Interviewer: This site poses a mixed chemical problem. Aromatic residues Y98, F101 and F140 ask for greasy contact, yet arginines R99 and R144, acidic D90 and polar S141 and N142 sit among them. The target is an Lcl C-terminal domain-containing protein from Thioalkalivibrio, and its sequence is: MKRLIAGVALLLAAPLMASADPGDSRYEPIAEGAVIHDHQTGLQWMRCSLGQSWTGQSCSGRADRFTWDQARDLNTEFAGKDGWRLPTMDELQTLVEYRMFNPAIDPTAFPETPPSNFWSSSEAAYDAYYAWSVHFANGFSNWRHKRQRFEARLVRDPE
The binder is a 64-residue minibinder with three helices, and it starts as: DDEDELTDEEMAQMKEAFEKIEADPELAEIFYEMVKAKIKSKEPQSGRDMLMIMKLMIALKEQQ

Folding the sequences together gives this model.
């Protein structure tokens, strides 16, 4: 049986146009793994939620929580890079993975992500006391009162 | 935070609802288009309201 197929092996090797799957890795670890480059958006993300520490393999410790004003004012150097800021609602939503639950995010790229609300820099259009957040238990977006204390994941534009 | 107050039972129901939606390509398309539309229209998505909607969509599909 195997010998009868030997001549057909050439025909079976005719390439289907295997879709070039660029996303064998959407998320590329850079900066010793502490930063995630997202090839889908071009954005770079702190791998850990702010307040956690990158161990070389995971995010350890408790994530910090902020009022919206505190989160909006976050500006730090990290991993030898500048320009870290609170993401917009649209940017933060790009991290949602609805095939995942509790948390709704890629657990390999973003380990130990709290399944809780994360602030965005986007304000609610008609109510100055509210801003948008994403809840990473389920990935749903809602506006929240700015005095509430939520986690943050910082982002930067690519160079 | 009303999403943060989902009971353990509601969380389990939401997990099951996501699994059923993901297993049905037609439901998945309808659900994710609705989610995207709410994002574009800046409509909030409370977890309890979304769970109710998901359960209704599943129930209607199962009756077909």
């Amino acid at each position: 049986m195997k010998r009868l197929i030997a001549g057909v092996a050439l025909l079976l090797a005719a390439p289907l146009m295997a879709s070039a799957d660029p996303g064998d890795s959407r998320y590329e670890p850079i900066a010793e793994g502490a930063v995630i480059h997202d090839h889908q958006t071009g954005l770079q993300w702190m791998r850990c939620s702010l307040g956690q520490s990158w161990t070389g393999q995971s995010c350890s410790g408790r994530a910090d929580r902020f009022t919206w004003d505190q989160a909006r004012d976050l500006n730090t150097e990290f991993a030898g890079k500048d320009g870290w800021r609170l993401p917009t609602m649209d940017e933060l939503q790009t991290l949602v993975e609805y095939r995942m639950f509790n948390p709704a995010i890629d657990p390999t790229a973003f380990p130990e992500t709290p399944p809780s609300n994360f602030w965005s820099s986007s304000e609610a259009a008609y109510d100055a006391y509210y801003a948008w957040s994403v809840h990473f238990a389920n990935g749903f977006s809602n506006w929240r009162h700015k005095r509430q204390r939520f986690e943050a994941r910082l982002v930067r534009d690519p160079e | 935070d009303d999403e943060d107050e989902l009971t353990d039972e509601e969380m389990a129901q939401m997990k099951e609802a996501f699994e059923k939606i993901e297993a049905d390509p037609e439901l998945a398309e309808i659900f994710y288009e609705m989610v995207k539309a709410k994002i574009k229209s800046k409509e909030p998505q409370s977890g309890r309201d979304m769970l109710m909607i998901m359960k209704l969509m599943i129930a209607l599909k199962e009756q077909q």

Designer: Every structure here is a computer model, and every verdict on binding is a prediction of interface quality that no experiment supports. In the starting model, binder helices 1 and 2 cover Y98, F101 and F140 on the target, while binder Q45 hydrogen-bonds with target S141.

Interviewer: Take V35G, in the middle of binder helix 2. Does this mutant gain or lose affinity compared with the best design so far, which is the starting one?

Designer: It loses affinity by a large margin, according to the prediction. V35 packs against target Y98, and with glycine the model finds no dependable placement for the binder. Glycine has no side chain to offer that ring, which probably contributes. The starting design stays in place.

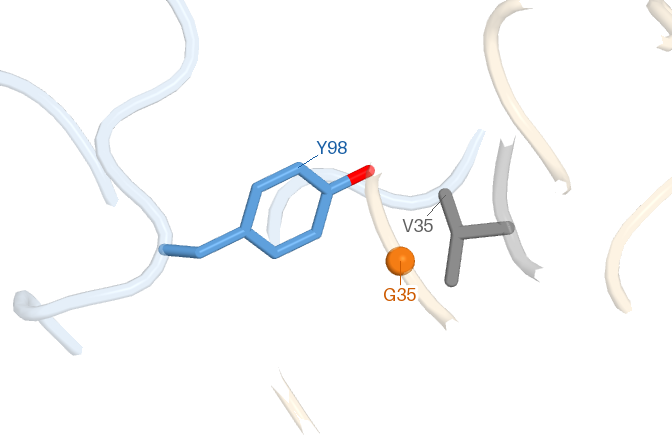
V35G beside target Y98, with the old side chain in gray, the new one in orange and the target in blue. These views use one predicted model apiece and draw its polar contacts as dashes; the text goes by what most predictions agree on, which may be fewer bonds.

Interviewer: Next is G47M, in binder helix 3. Does binding survive this substitution intact?

Designer: No, it is predicted to weaken, though not drastically. G47 only grazes target N138 and F140, whereas M47 packs on H135. Elsewhere, binder M11 loses its packing on F101 and N102. The larger side chain may cost more contact than it brings. The starting design remains the best so far.

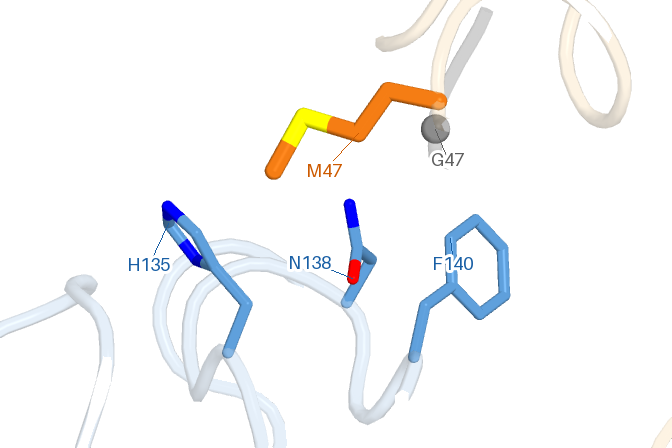
G47M near target H135, N138 and F140.

Interviewer: Now three substitutions together: E3Y in the N-terminal loop, E22P in helix 1 and F31R in helix 2. Might this mutant be expected to bind more poorly?

Designer: Yes, much poorer binding is expected, and the model gives no trustworthy pose. Before the change, E3 lightly touches target R144, E22 packs on R99 and F31 packs on F140. Proline commonly disrupts a helix, so E22P is a plausible contributor, but the three effects can't be separated. The best design so far doesn't change.

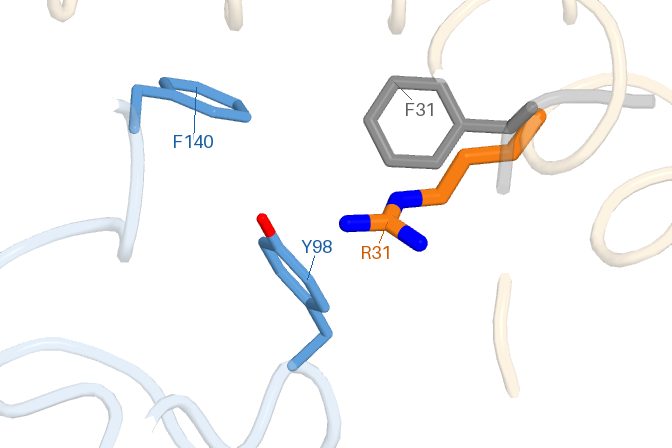
F31R near target Y98 and F140, with the variant laid onto the earlier design's pose.

Interviewer: What about D4H alone, in the N-terminal loop? Is affinity gained or lost?

Designer: Lost, and heavily, by the model's estimate. D4 makes only slight contact with target N117, H135 and F150, and the histidine variant has no reliable pose. Removing an acid from a region that includes R144 may hurt, but such faint contacts don't really account for so large a drop. The starting design is kept.

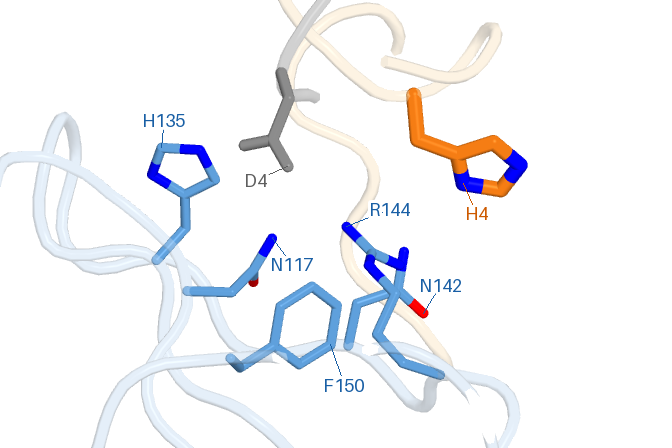
D4H near target N117, H135, N142, R144 and F150, with the variant laid onto the earlier design's pose.

Interviewer: Then F18H, in helix 1, facing the aromatic patch. Does binding hold up?

Designer: Yes, and it is predicted to improve. F18 packs on target Y98, F101 and F140. H18 keeps the packing on F101, and its side chain hydrogen-bonds to the backbone of Y98. A ring that is also polar seems to suit this spot better than a purely greasy one. This mutant becomes the best design so far, so H18 is carried forward.

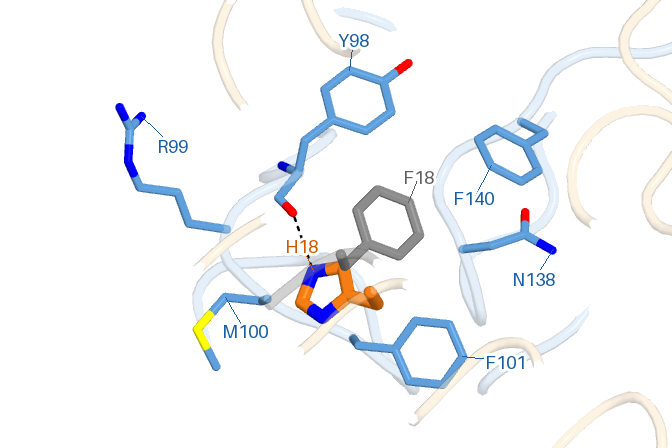
F18H among target Y98, R99, M100, F101, N138 and F140.

Interviewer: With H18 in place, consider V35G again. Should this mutant bind more poorly?

Designer: Yes, far more poorly, by prediction. This time there is a pose to inspect: V35 packs on target Y98, while G35 hardly reaches it. The lost side-chain contact is the likely reason, and it fits the earlier result on the starting design. The H18 design stands.

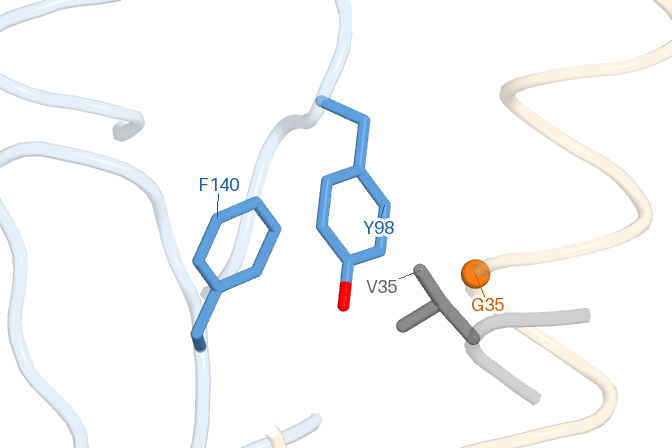
V35G near target Y98 and F140 in the design carrying H18.

Interviewer: Three loop substitutions now: D2H, D4F and E43R. Does the combination gain or lose affinity?

Designer: It loses a great deal of predicted affinity, and no convincing pose emerges. In the best design so far, D2 lightly touches target R144 and Q148, E43 brushes W132, and D4 has no steady contact. All three substitutions remove an acid, which may matter near R144, but none can be blamed individually. The H18 design is retained.

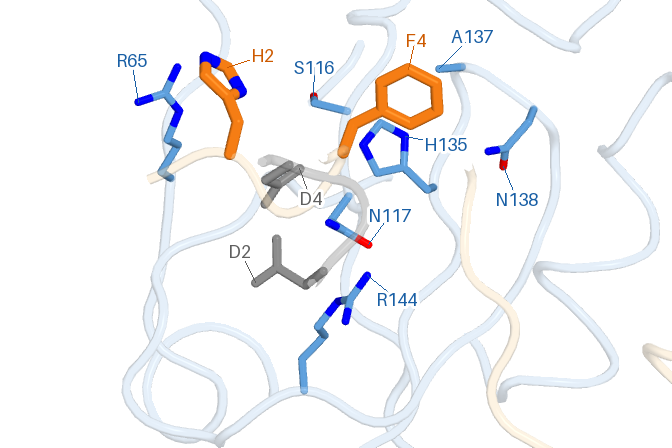
D2H and D4F near target R65, S116, N117, H135, A137, N138 and R144.

Interviewer: Next, D2N and K42R in loops, with H18Y in helix 1. Does binding survive?

Designer: No, it is predicted to weaken severely. Y18 still packs on target F101 but loses the hydrogen bond to the backbone of Y98. R42 keeps K42's salt bridge with D90 and adds packing on M89 and W132. Meanwhile, binder M14 loses N138 and F140. The lost hydrogen bond is a reasonable suspect, though not an isolated one. H18 stays.

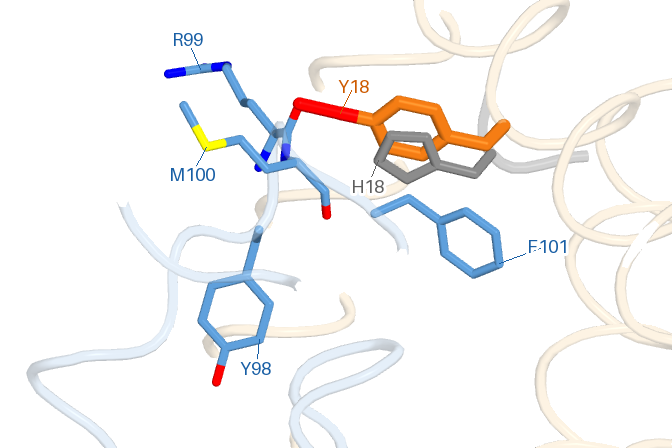
H18Y near target Y98, R99, M100 and F101.

Interviewer: How about E3R and D4E in the loop, plus Y32R in helix 2? Is poorer binding expected?

Designer: No, binding should be about the same. Neither E3 nor R3 has a steady contact, and E4 lightly touches target N142 and R144. Y32 packs on Y98, whereas R32 sits close to R99, a like charge that would normally be unfavorable. Any penalty may be small or offset within the trio. With no gain, the best design so far is unchanged.

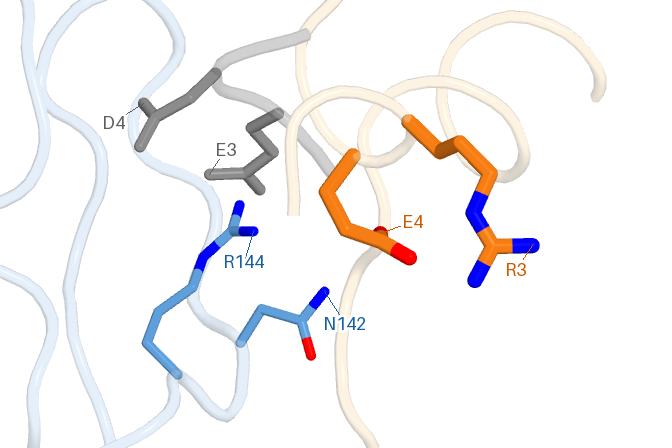
E3R and D4E near target N142 and R144, with the old binder laid onto the new pose.

Interviewer: And D2Y with D4K in the loop, plus M50W in helix 3? Gain or loss?

Designer: A large predicted loss. Y2 packs on target Y130 and W143, and W50 still packs on F140 as M50 does. K4, however, only touches R144, and binder F31 loses its packing on F140. Placing a lysine by an arginine is one plausible cost, but the trio doesn't isolate it. The H18 design holds its place.

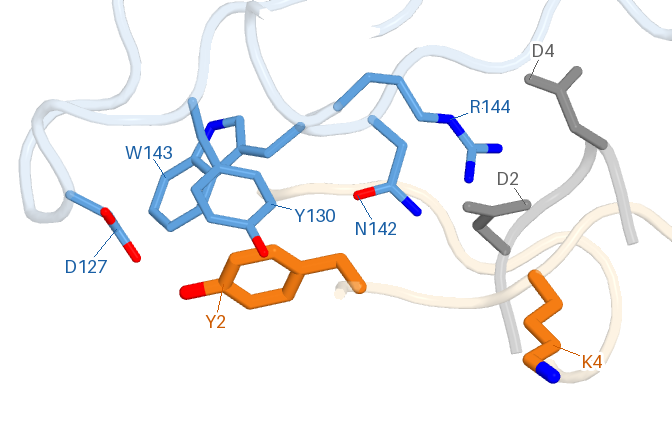
D2Y and D4K near target D127, Y130, N142, W143 and R144, with the old binder laid onto the new pose.

Interviewer: H18Y returns here, with Y32I in helix 2 and K42M in the loop. Does binding stay intact?

Designer: No, the model has it weakening greatly. Y18 packs on target Y98, M100 and F101 and hydrogen-bonds to the backbone of N138, so that position looks well occupied. I32 barely reaches Y98, though, and M42 packs on M89 and W132 but gives up the salt bridge with D90. Losing that charge pair may contribute. The best design so far still carries H18, Y32 and K42.

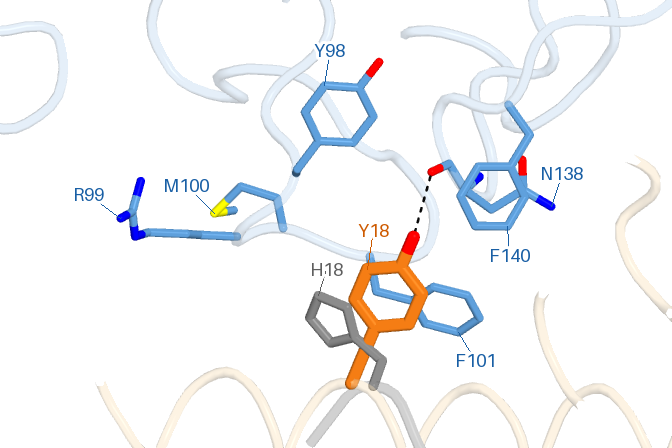
H18Y among target Y98, R99, M100, F101, N138 and F140.

Interviewer: Y32E by itself, then. Might it bind more poorly?

Designer: No, predicted binding is similar. Y32 packs on target Y98, and so does E32. The glutamate chain is apparently long enough to preserve that contact without the aromatic ring. As it brings no clear gain, Y32 remains in the best design so far.

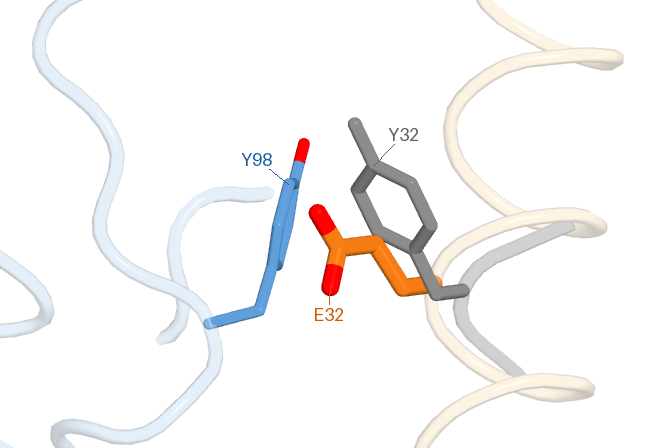
Y32E beside target Y98.

Interviewer: Now E22D in helix 1, which keeps the charge but shortens the side chain. Does affinity rise or fall?

Designer: It falls sharply, by prediction. E22 packs on target R99, while D22 barely touches it. The shorter reach is the likely problem, since the negative charge is still there. Binder I39 picks up packing on Y98, but that doesn't rescue the mutant. E22 stays.

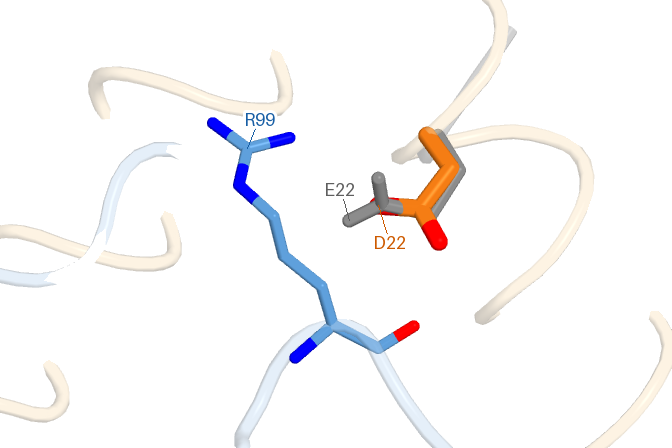
E22D near target R99, with the old binder laid onto the new pose.

Interviewer: E3Q in the loop, E22P in helix 1 and M54Y in helix 3 come together next. Does binding survive?

Designer: No, it is predicted to be far weaker, again without a dependable pose. E3 has no steady contact to lose, and M54 only grazes target F140, but E22 packs on R99. Proline's poor fit within a helix is the simplest suspicion, though the other two changes can't be cleared. The best design so far is unchanged.

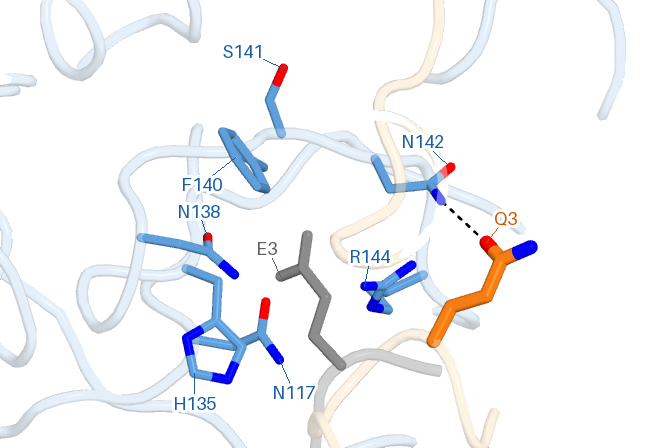
E3Q near target N117, H135, N138, F140, S141, N142 and R144.

Interviewer: What of E3Q with M11W in helix 1 and I39M in helix 2? Should binding be poorer?

Designer: Yes, somewhat poorer binding is expected. Yet W11 packs on target F101, H135, A137 and N138, where M11 has only F101, and M39 adds Y98 to I39's contact with Q93. Position 3 has no steady contact either way. The contacts don't explain this loss, so the H18 design continues unaltered.

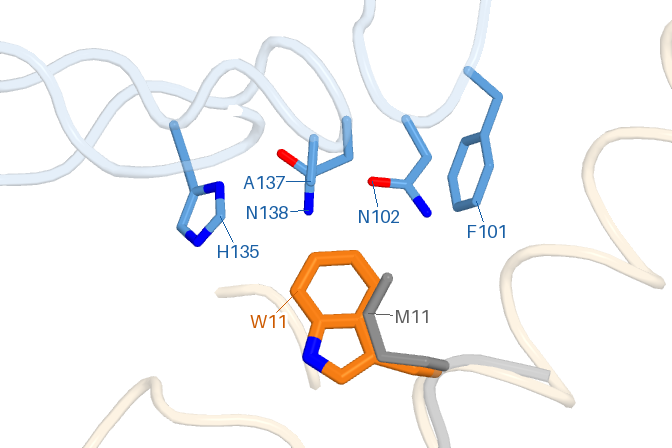
M11W among target F101, N102, H135, A137 and N138.

Interviewer: Consider E22M in helix 1 together with Y32E and I39V in helix 2. Is affinity gained or lost?

Designer: Gained, according to the prediction. M22 still packs on target R99, E32 still packs on Y98, and V39 keeps Q93 while adding M89. Binder H18 also gains packing on R99 and M100, and K36 on Y98. Extra packing may explain the gain. Y32E alone is neutral, but E22M and I39V aren't separated. All three are carried forward in the new best design so far.

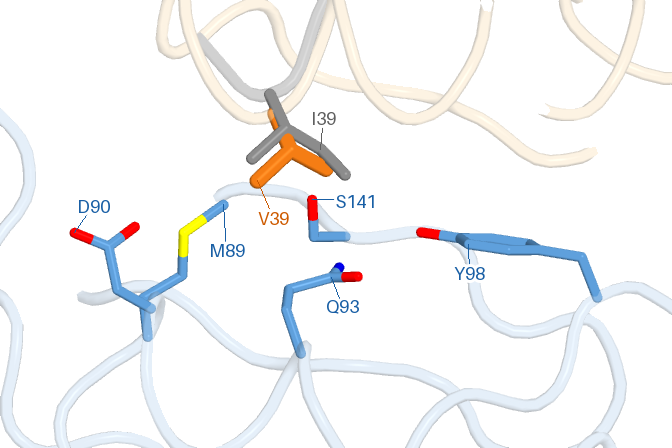
I39V near target M89, D90, Q93, Y98 and S141.

Interviewer: On that design, take K15W in helix 1, P44Y in the loop and M50R in helix 3. Does binding survive?

Designer: No, a very large loss is predicted, with no reliable pose. K15 packs on target F101, P44 on W132 and N142, and M50 on F140. Setting a charged arginine against F140 in place of a greasy methionine may be costly, but the blame can't be divided. The best design so far keeps K15, P44 and M50.

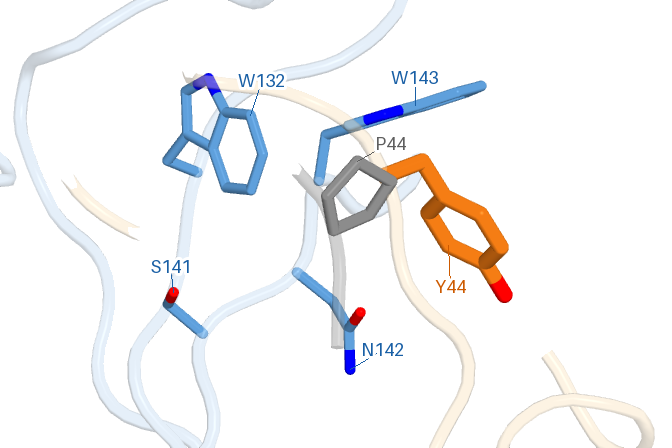
P44Y near target W132, S141, N142 and W143.

Interviewer: Which design comes out best overall?

Designer: The one carrying F18H, E22M, Y32E and I39V, with predicted binding far better than the start: DDEDELTDEEMAQMKEAHEKIMADPELAEIFEEMVKAKVKSKEPQSGRDMLMIMKLMIALKEQQ

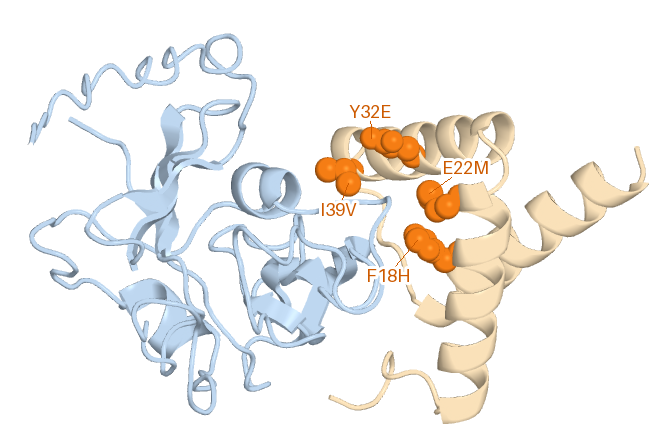
The whole complex, with the target in pale blue, the binder in pale orange and the side chains that differ from the start as orange spheres.

Interviewer: So what does this target want from a binder?

Designer: The predictions favor a greasy core with well-placed polar groups. V35 should stay, since its side chain meets target Y98 and glycine fails there twice. Methionines at 11, 14 and 50 and phenylalanine at 31 cover F101 and F140; replacements at 11, 31 and 50 appear only in losing combinations, so those warnings are provisional.

Position 18 favors histidine over phenylalanine, while tyrosine appears only in losing groups. Position 22 needs reach towards R99: glutamate works, methionine belongs to a winning trio, aspartate is too short, and proline is best avoided. Position 32 tolerates tyrosine or glutamate, and 39 accepts isoleucine or valine.

At the edges, an acid at position 4 looks wise, as D4 forms a salt bridge with R144 in the final model and histidine there is costly. K42 pairs with D90, and Q45 hydrogen-bonds with S141, so both merit keeping. G47 is better left small. Finally, added contact alone is a poor guide: the M11W combination gains packing and is still predicted to bind less well.